The target is integration host factor subunit beta from Omnitrophica bacterium.

Target sequence: MTKKEIIEIISEQTNTKKSHSRAVVESVLDVFVDVLASEGRIEIRNFGVFKVKDTPARIGRNPVTKEVADVPARKIIQFKAGKTMKQIVNQGVTK

Starting minibinder sequence: SNEEREENRRAIIETGKENKAYFEDILERLEKSGLDSPEARATKFMLRFMILLFEEIIKRAEKM

All structures and binding effects here are computed predictions, so experiments might show something different.

The first round pairs Leu30Glu in the binder's first helix with Leu53Ile in its second, and affinity is expected to stay about the same. Leu30 lies against target Ile88 and Val89, whereas Glu30 finds no lasting partner. Position 53 remains hydrophobic but trades target Leu29 and Phe32 for Phe50. Other first-helix contacts fade, while binder Glu18 gains a salt bridge to target Arg74 and binder Met46 reaches target Met85 and Ile88. Gains and losses may cancel, and the starting design remains the current lead.

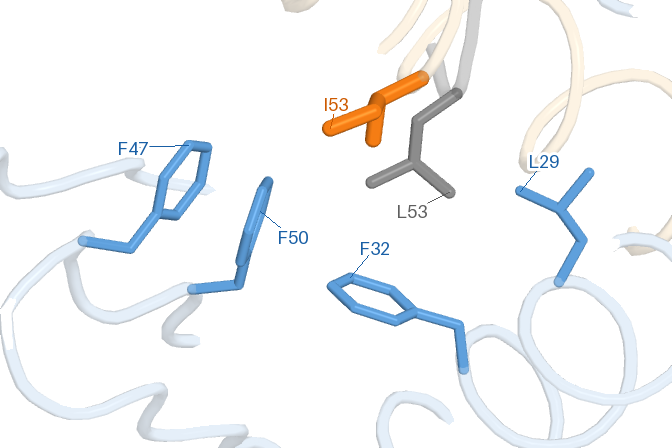
Leu53Ile is shown with the old side chain in gray, the new one in orange, and target Leu29, Phe32, Phe47 and Phe50 in blue. Here and below, any dashes link polar atoms that lie close in one sampled model; some don't hold up in repeat predictions, and the text doesn't count them.

Next comes Arg48Tyr, in the second helix, which is expected to reduce affinity. Arg48 rests against target Met1, but with tyrosine there the binder cannot be placed reliably on the target. A flexible arginine may fit beside the target's first residue more easily than a rigid ring does. The swap is dropped.

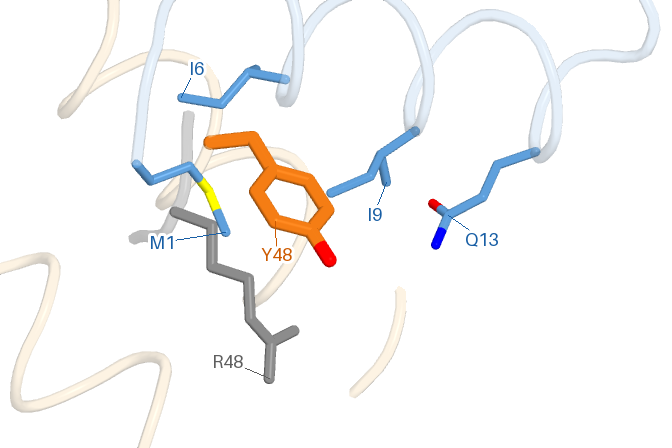
Arg48Tyr is shown with target Met1, Ile6, Ile9 and Gln13.

Round three combines Leu52Asp and Leu53Phe, a pair expected to reduce affinity. In the current lead, Leu52 touches target Lys3 and Ile6, and its neighbor Leu53 meets target Leu29 and Phe32. The variant has no dependable bound structure. Aspartate might seem a good partner for a lysine, but it removes the hydrophobic surface that covers the isoleucine, and phenylalanine adds bulk next door. Either could be responsible, and both leucines stay.

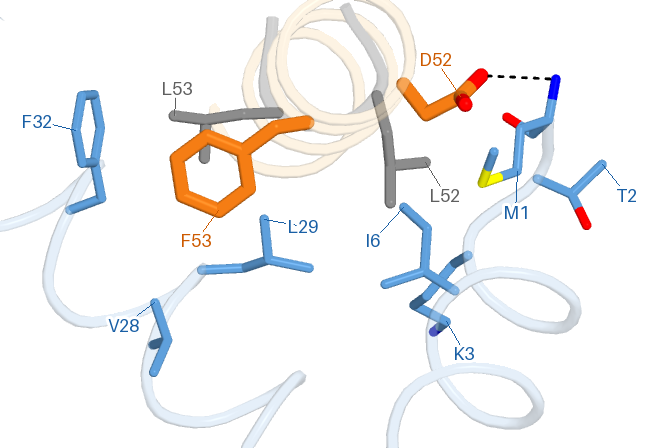
Leu52Asp and Leu53Phe appear with target residues including Lys3, Ile6, Leu29 and Phe32.

On its own, Phe45Leu is expected to reduce affinity. Phe45, on the binder's second helix, lays its ring against target Met1 and Ile9, and the leucine version leaves the binding arrangement uncertain. Both side chains are hydrophobic, which suggests that the ring's reach or flat face matters too. Phe45 is kept.

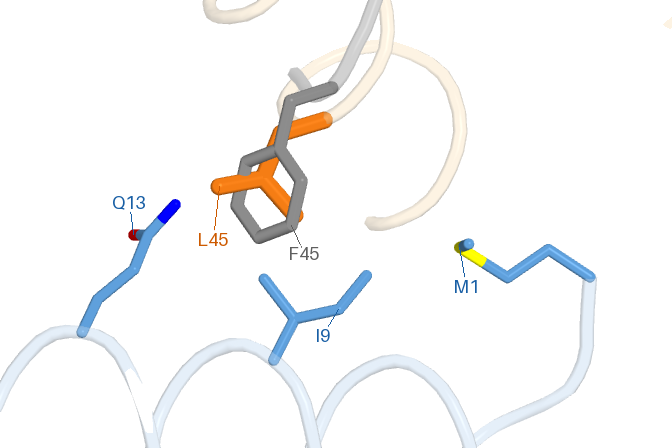
Phe45Leu is drawn beside target Met1, Ile9 and Gln13.

In round five, Asp25Gly and Leu53Phe together are expected to reduce affinity. Asp25, in the first helix, has no consistent target contact, though glycine can destabilize a helix wherever it faces. Phenylalanine may crowd the place where Leu53 meets target Leu29 and Phe32. No trustworthy complex emerges to separate these explanations, and because Leu53Phe again comes with a partner, its own effect is unresolved. Neither swap is retained.

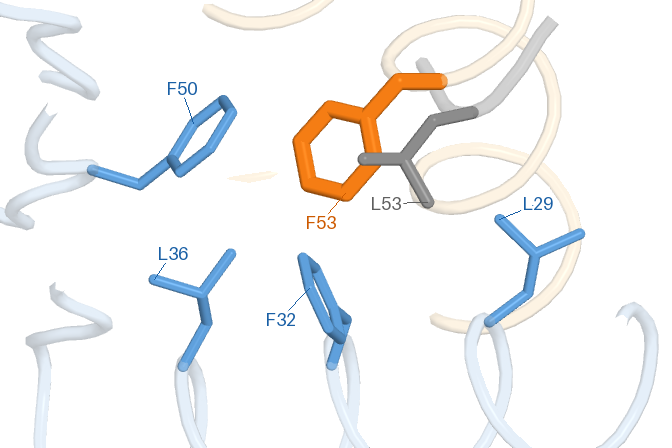
Leu53Phe is shown among target Leu29, Phe32, Leu36 and Phe50.

Glu39Asp, near the start of the second helix, is expected to leave affinity essentially unchanged. The side chain becomes one carbon shorter but keeps its negative charge and its contact with target Ile88. That contact apparently tolerates either length, and the current lead stays as it is.

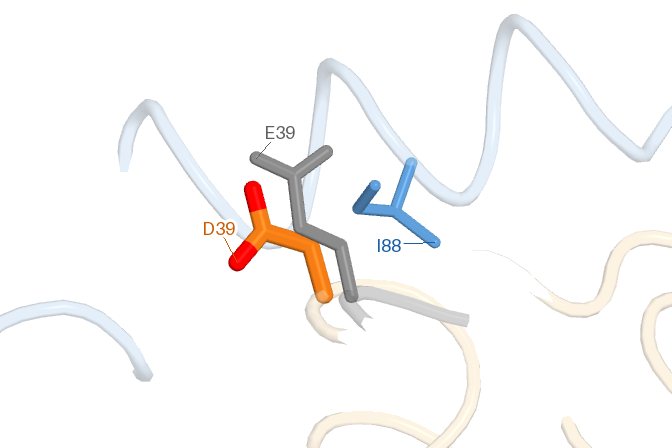
Glu39Asp appears next to target Ile88.

The seventh round tries Arg60Tyr, toward the far end of the same helix, and the swap is expected to reduce affinity. Arg60 forms salt bridges with target Glu26 and Asp30 while lying along target Leu29 and Val33, despite the nearby positive charge of target Lys3. Tyrosine could offer hydrophobic surface but has no positive charge for the acids. That loss is a plausible cause, although the variant's placement is too doubtful to inspect. Arginine stays.

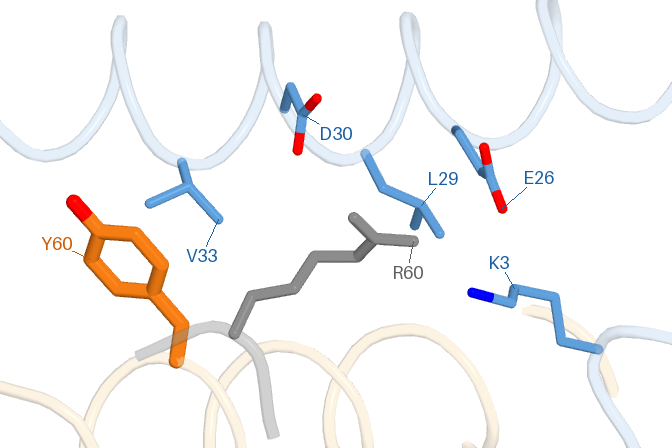
Arg60Tyr is shown with target Lys3, Glu26, Leu29, Asp30 and Val33.

Leu53Trp follows, and it is expected to reduce affinity. The largest aromatic side chain replaces the leucine that sits against target Leu29 and Phe32, and no clear binding mode results. Since isoleucine is tolerated here in round one and both phenylalanine variants fare worse, limited space is a reasonable inference. The current lead keeps Leu53.

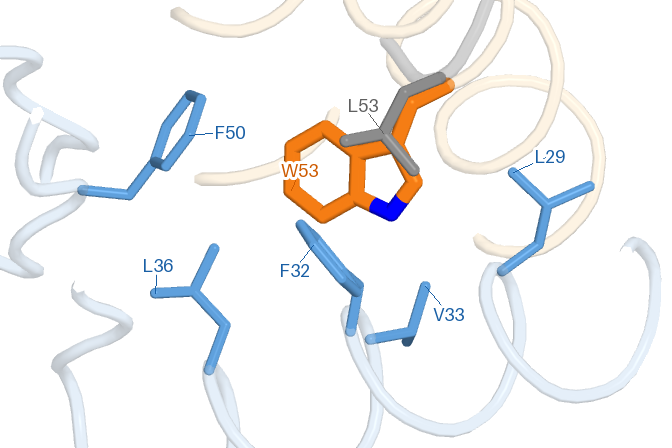
Leu53Trp is drawn among target Leu29, Phe32, Val33, Leu36 and Phe50.

Round nine combines Ile26Glu in the first helix with Leu35His in the loop between the helices, a pair expected to enhance affinity. Ile26 touches target Val89, and binder Leu35 touches target Gln91 and Gly92, yet neither replacement holds a lasting contact. Elsewhere, binder Glu18 gains a salt bridge to target Arg74, binder Tyr22 meets target Gly92, and binder Met46 reaches target Met85. Meanwhile binder Phe23, Arg29 and Leu30 let go of target Phe79, Val93 and Val89, respectively.

The benefit may come from the binder settling differently. However, the Glu18 and Met46 gains also appear in round one without an improvement, so the contacts do not fully explain it. Neither swap can be credited alone, and both go forward in what is now the current lead.

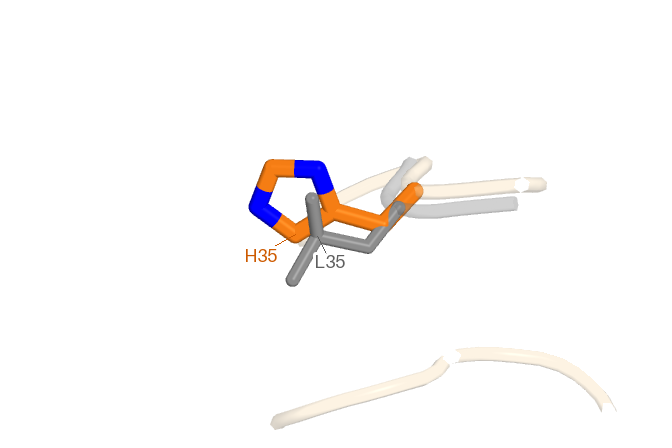
Leu35His is shown with the old binder laid onto the new pose, with no target residue near enough to draw.

Together, Ile13Leu and Arg60Ala are expected to reduce affinity sharply. Ile13, in the first helix, has no regular partner on the target. Alanine at position 60 is too short and lacks the charge to replace arginine's links to target Glu26, Leu29, Asp30 and Val33. The variant yields no reliable complex. Round seven makes the loss of arginine the likelier cause, though this pairing does not isolate it, and both swaps are discarded.

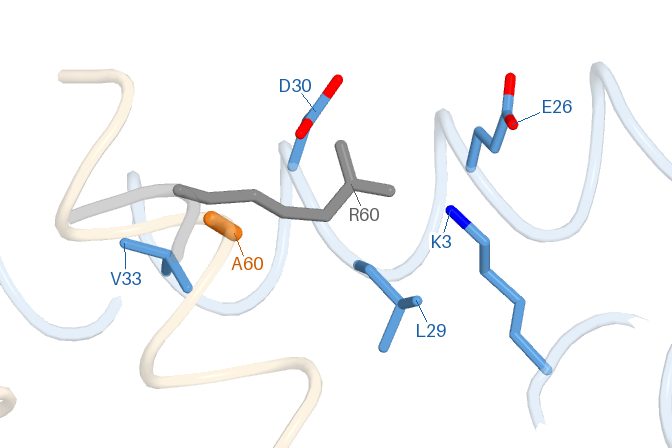
Arg60Ala appears with target Lys3, Glu26, Leu29, Asp30 and Val33.

Round eleven makes the second-helix swap Thr43Ile, which is expected to reduce affinity. Both side chains touch target Ile88, so exchanging a hydroxyl for more hydrocarbon brings no new partner. Binder Glu7 gains a salt bridge to target Lys75, while binder Tyr22 loses target Gly92. These changes offer no clear reason for the decline, but they show that a greasier residue beside a hydrophobic partner need not help. Thr43 stays.

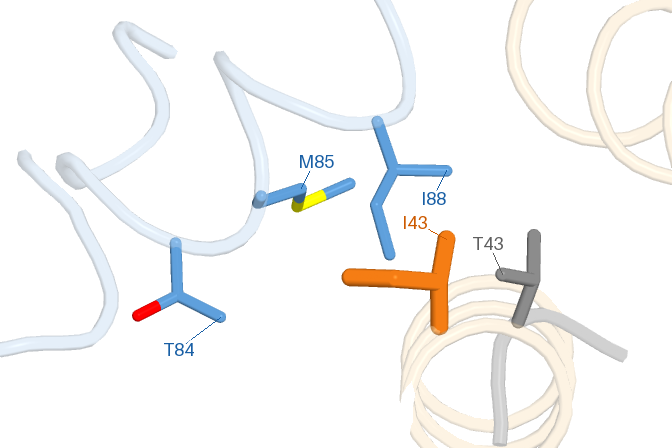
Thr43Ile is shown beside target Thr84, Met85 and Ile88.

The adjacent swaps Phe45Ile and Met46His are expected to reduce affinity. Ile45 only grazes target Met1, on which the phenylalanine rests. Binder Met46 nestles among target Phe47, Met85 and Ile88, while the more polar histidine holds on to none of them. Binder Tyr22, Arg48 and Met50 also lose target Gly92, Met1 and Phe50, respectively. Thinner hydrophobic packing probably explains the result, with each swap's share unknown, and neither is kept.

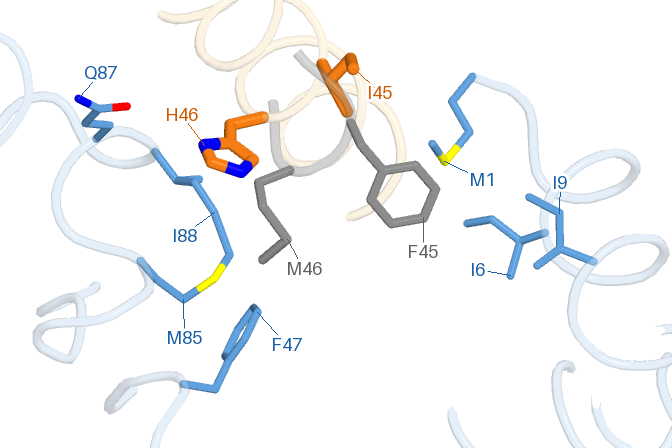
Phe45Ile and Met46His are drawn with target residues including Met1, Ile9, Phe47, Met85 and Ile88.

In round thirteen, Met50Tyr and Glu56Phe, both in the second helix, are expected to reduce affinity greatly. Met50 fits into a hydrophobic cluster of target Phe47, Phe50, Phe79 and Met85. Binder Glu56 lies against target Lys3 and Leu29 and forms a salt bridge with the lysine. A stiff, hydroxyl-tipped ring may suit the cluster poorly, and phenylalanine cannot make the salt bridge. With no credible bound structure, both explanations remain inferences. The current lead is unchanged.

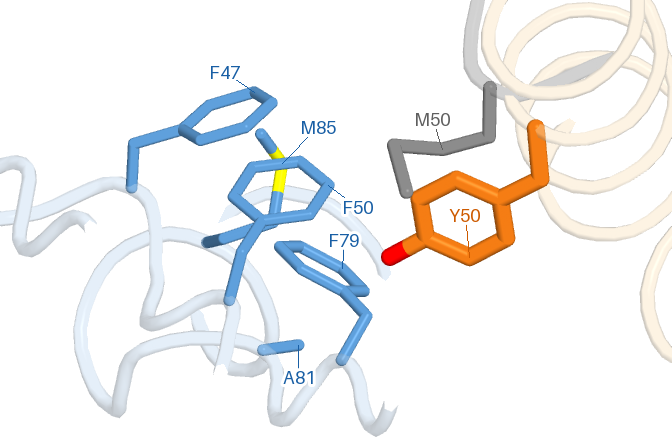
Met50Tyr is shown among target Phe47, Phe50, Phe79, Ala81 and Met85.

Next comes Thr15Ser, in the first helix, which is expected to enhance affinity greatly. In the current lead, Thr15 touches Ile76 on a target strand. Serine keeps that contact and adds a hydrogen bond to the backbone of target Ile77. Farther away, binder Met64 gains target Val33 and binder Tyr22 loses target Gly92.

Serine retains threonine's hydroxyl but lacks its methyl group, which may make the strand easier to approach. Threonine makes the same hydrogen bond in the starting design, so the swap restores an interaction, and that bond alone may not account for so large a gain. Ser15 joins the current lead.

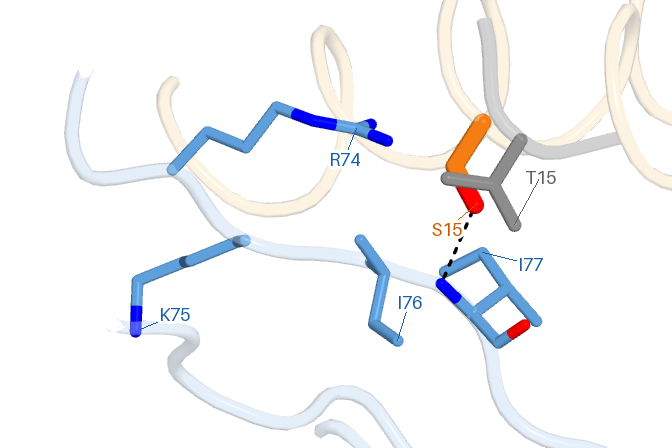
Thr15Ser appears alongside target Arg74, Lys75, Ile76 and Ile77.

On its own, Glu56Trp is expected to reduce affinity severely. Glutamate's salt bridge to target Lys3 and its contact with target Leu29 give way to a complex that cannot be modelled with confidence. This round isolates position 56, which round thirteen does not. Both replacements are uncharged and aromatic, so lost charge, added bulk or both could be at fault. Glu56 is retained.

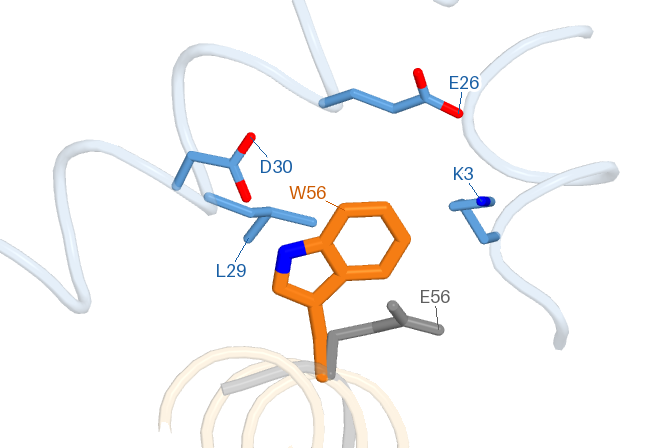
Glu56Trp is shown with target Lys3, Glu26, Leu29 and Asp30.

Round sixteen pairs Met46Val with Phe54His in the second helix, and the combination is expected to reduce affinity by a wide margin. In the current lead, Met46 touches target Met85, and binder Phe54 lies against target Phe50 and Ile77. Valine is shorter than methionine and less suited to a helix, while histidine brings polarity to a hydrophobic patch. Either could weaken the packing, but the variant's position on the target is unresolved. Both swaps are set aside.

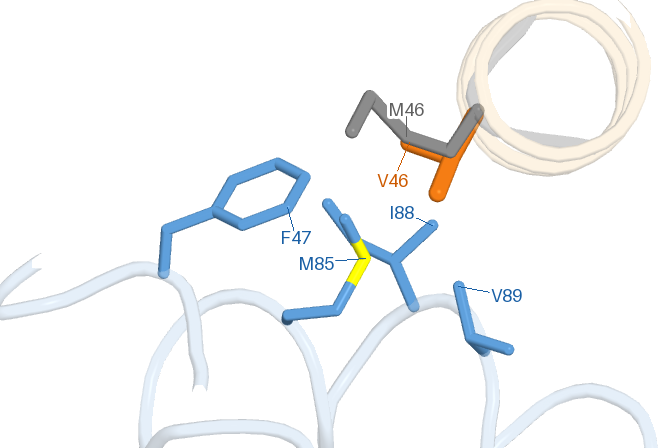
Met46Val is shown with the variant laid onto the earlier design's pose, near target Phe47, Met85, Ile88 and Val89.

The best design overall carries Thr15Ser, Ile26Glu and Leu35His, which together are expected to enhance affinity greatly over the start.

Final minibinder sequence: SNEEREENRRAIIESGKENKAYFEDELERLEKSGHDSPEARATKFMLRFMILLFEEIIKRAEKM

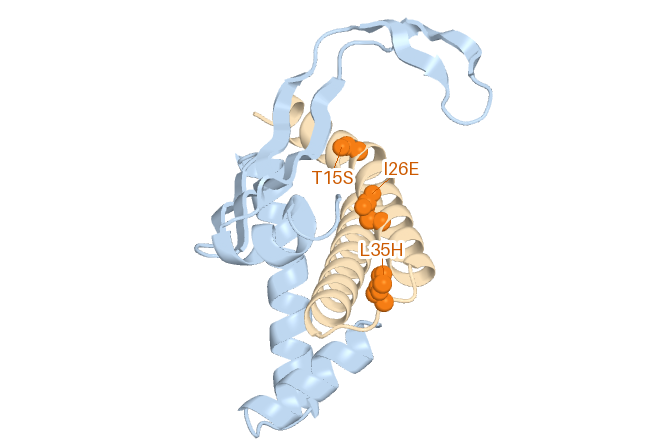
The whole final complex shows the target in pale blue, the binder in pale orange, and the side chains from Thr15Ser, Ile26Glu and Leu35His as orange spheres.

For this target, the predictions favor a second helix with closely fitted hydrophobic side chains. Binder Phe45 and Arg48 cover target Met1, and binder Leu52 covers target Ile6. Flexible methionines at binder positions 46 and 50 meet target Met85 and the cluster of Phe47, Phe50 and Phe79, with binder Phe49, Phe54 and Ile57 extending the hydrophobic face. Position 53 appears to suit a medium aliphatic residue. Beside this face, the favored design matches charges, with binder Glu56 against target Lys3 and binder Arg60 against target Glu26 and Asp30.

Along the first helix, the predictions favor a small hydroxyl side chain at position 15, bonded to the backbone of target Ile77. Binder Asn19 bonds to that backbone too, binder Asn8 and Ile12 engage target Ala37, and binder Arg5 and Glu18 pair with target Asp34 and Arg74, though no swap tests these residues. Polar residues at binder positions 26 and 35 are favored as a pair, even without steady target contacts.

The predictions argue against aromatic replacements at binder positions 48, 53, 56 and 60, a smaller side chain at 45, and isoleucine at 43. Polar or charged replacements at 46, 50, 52 and 54 also look unfavorable, although that evidence comes only from paired swaps.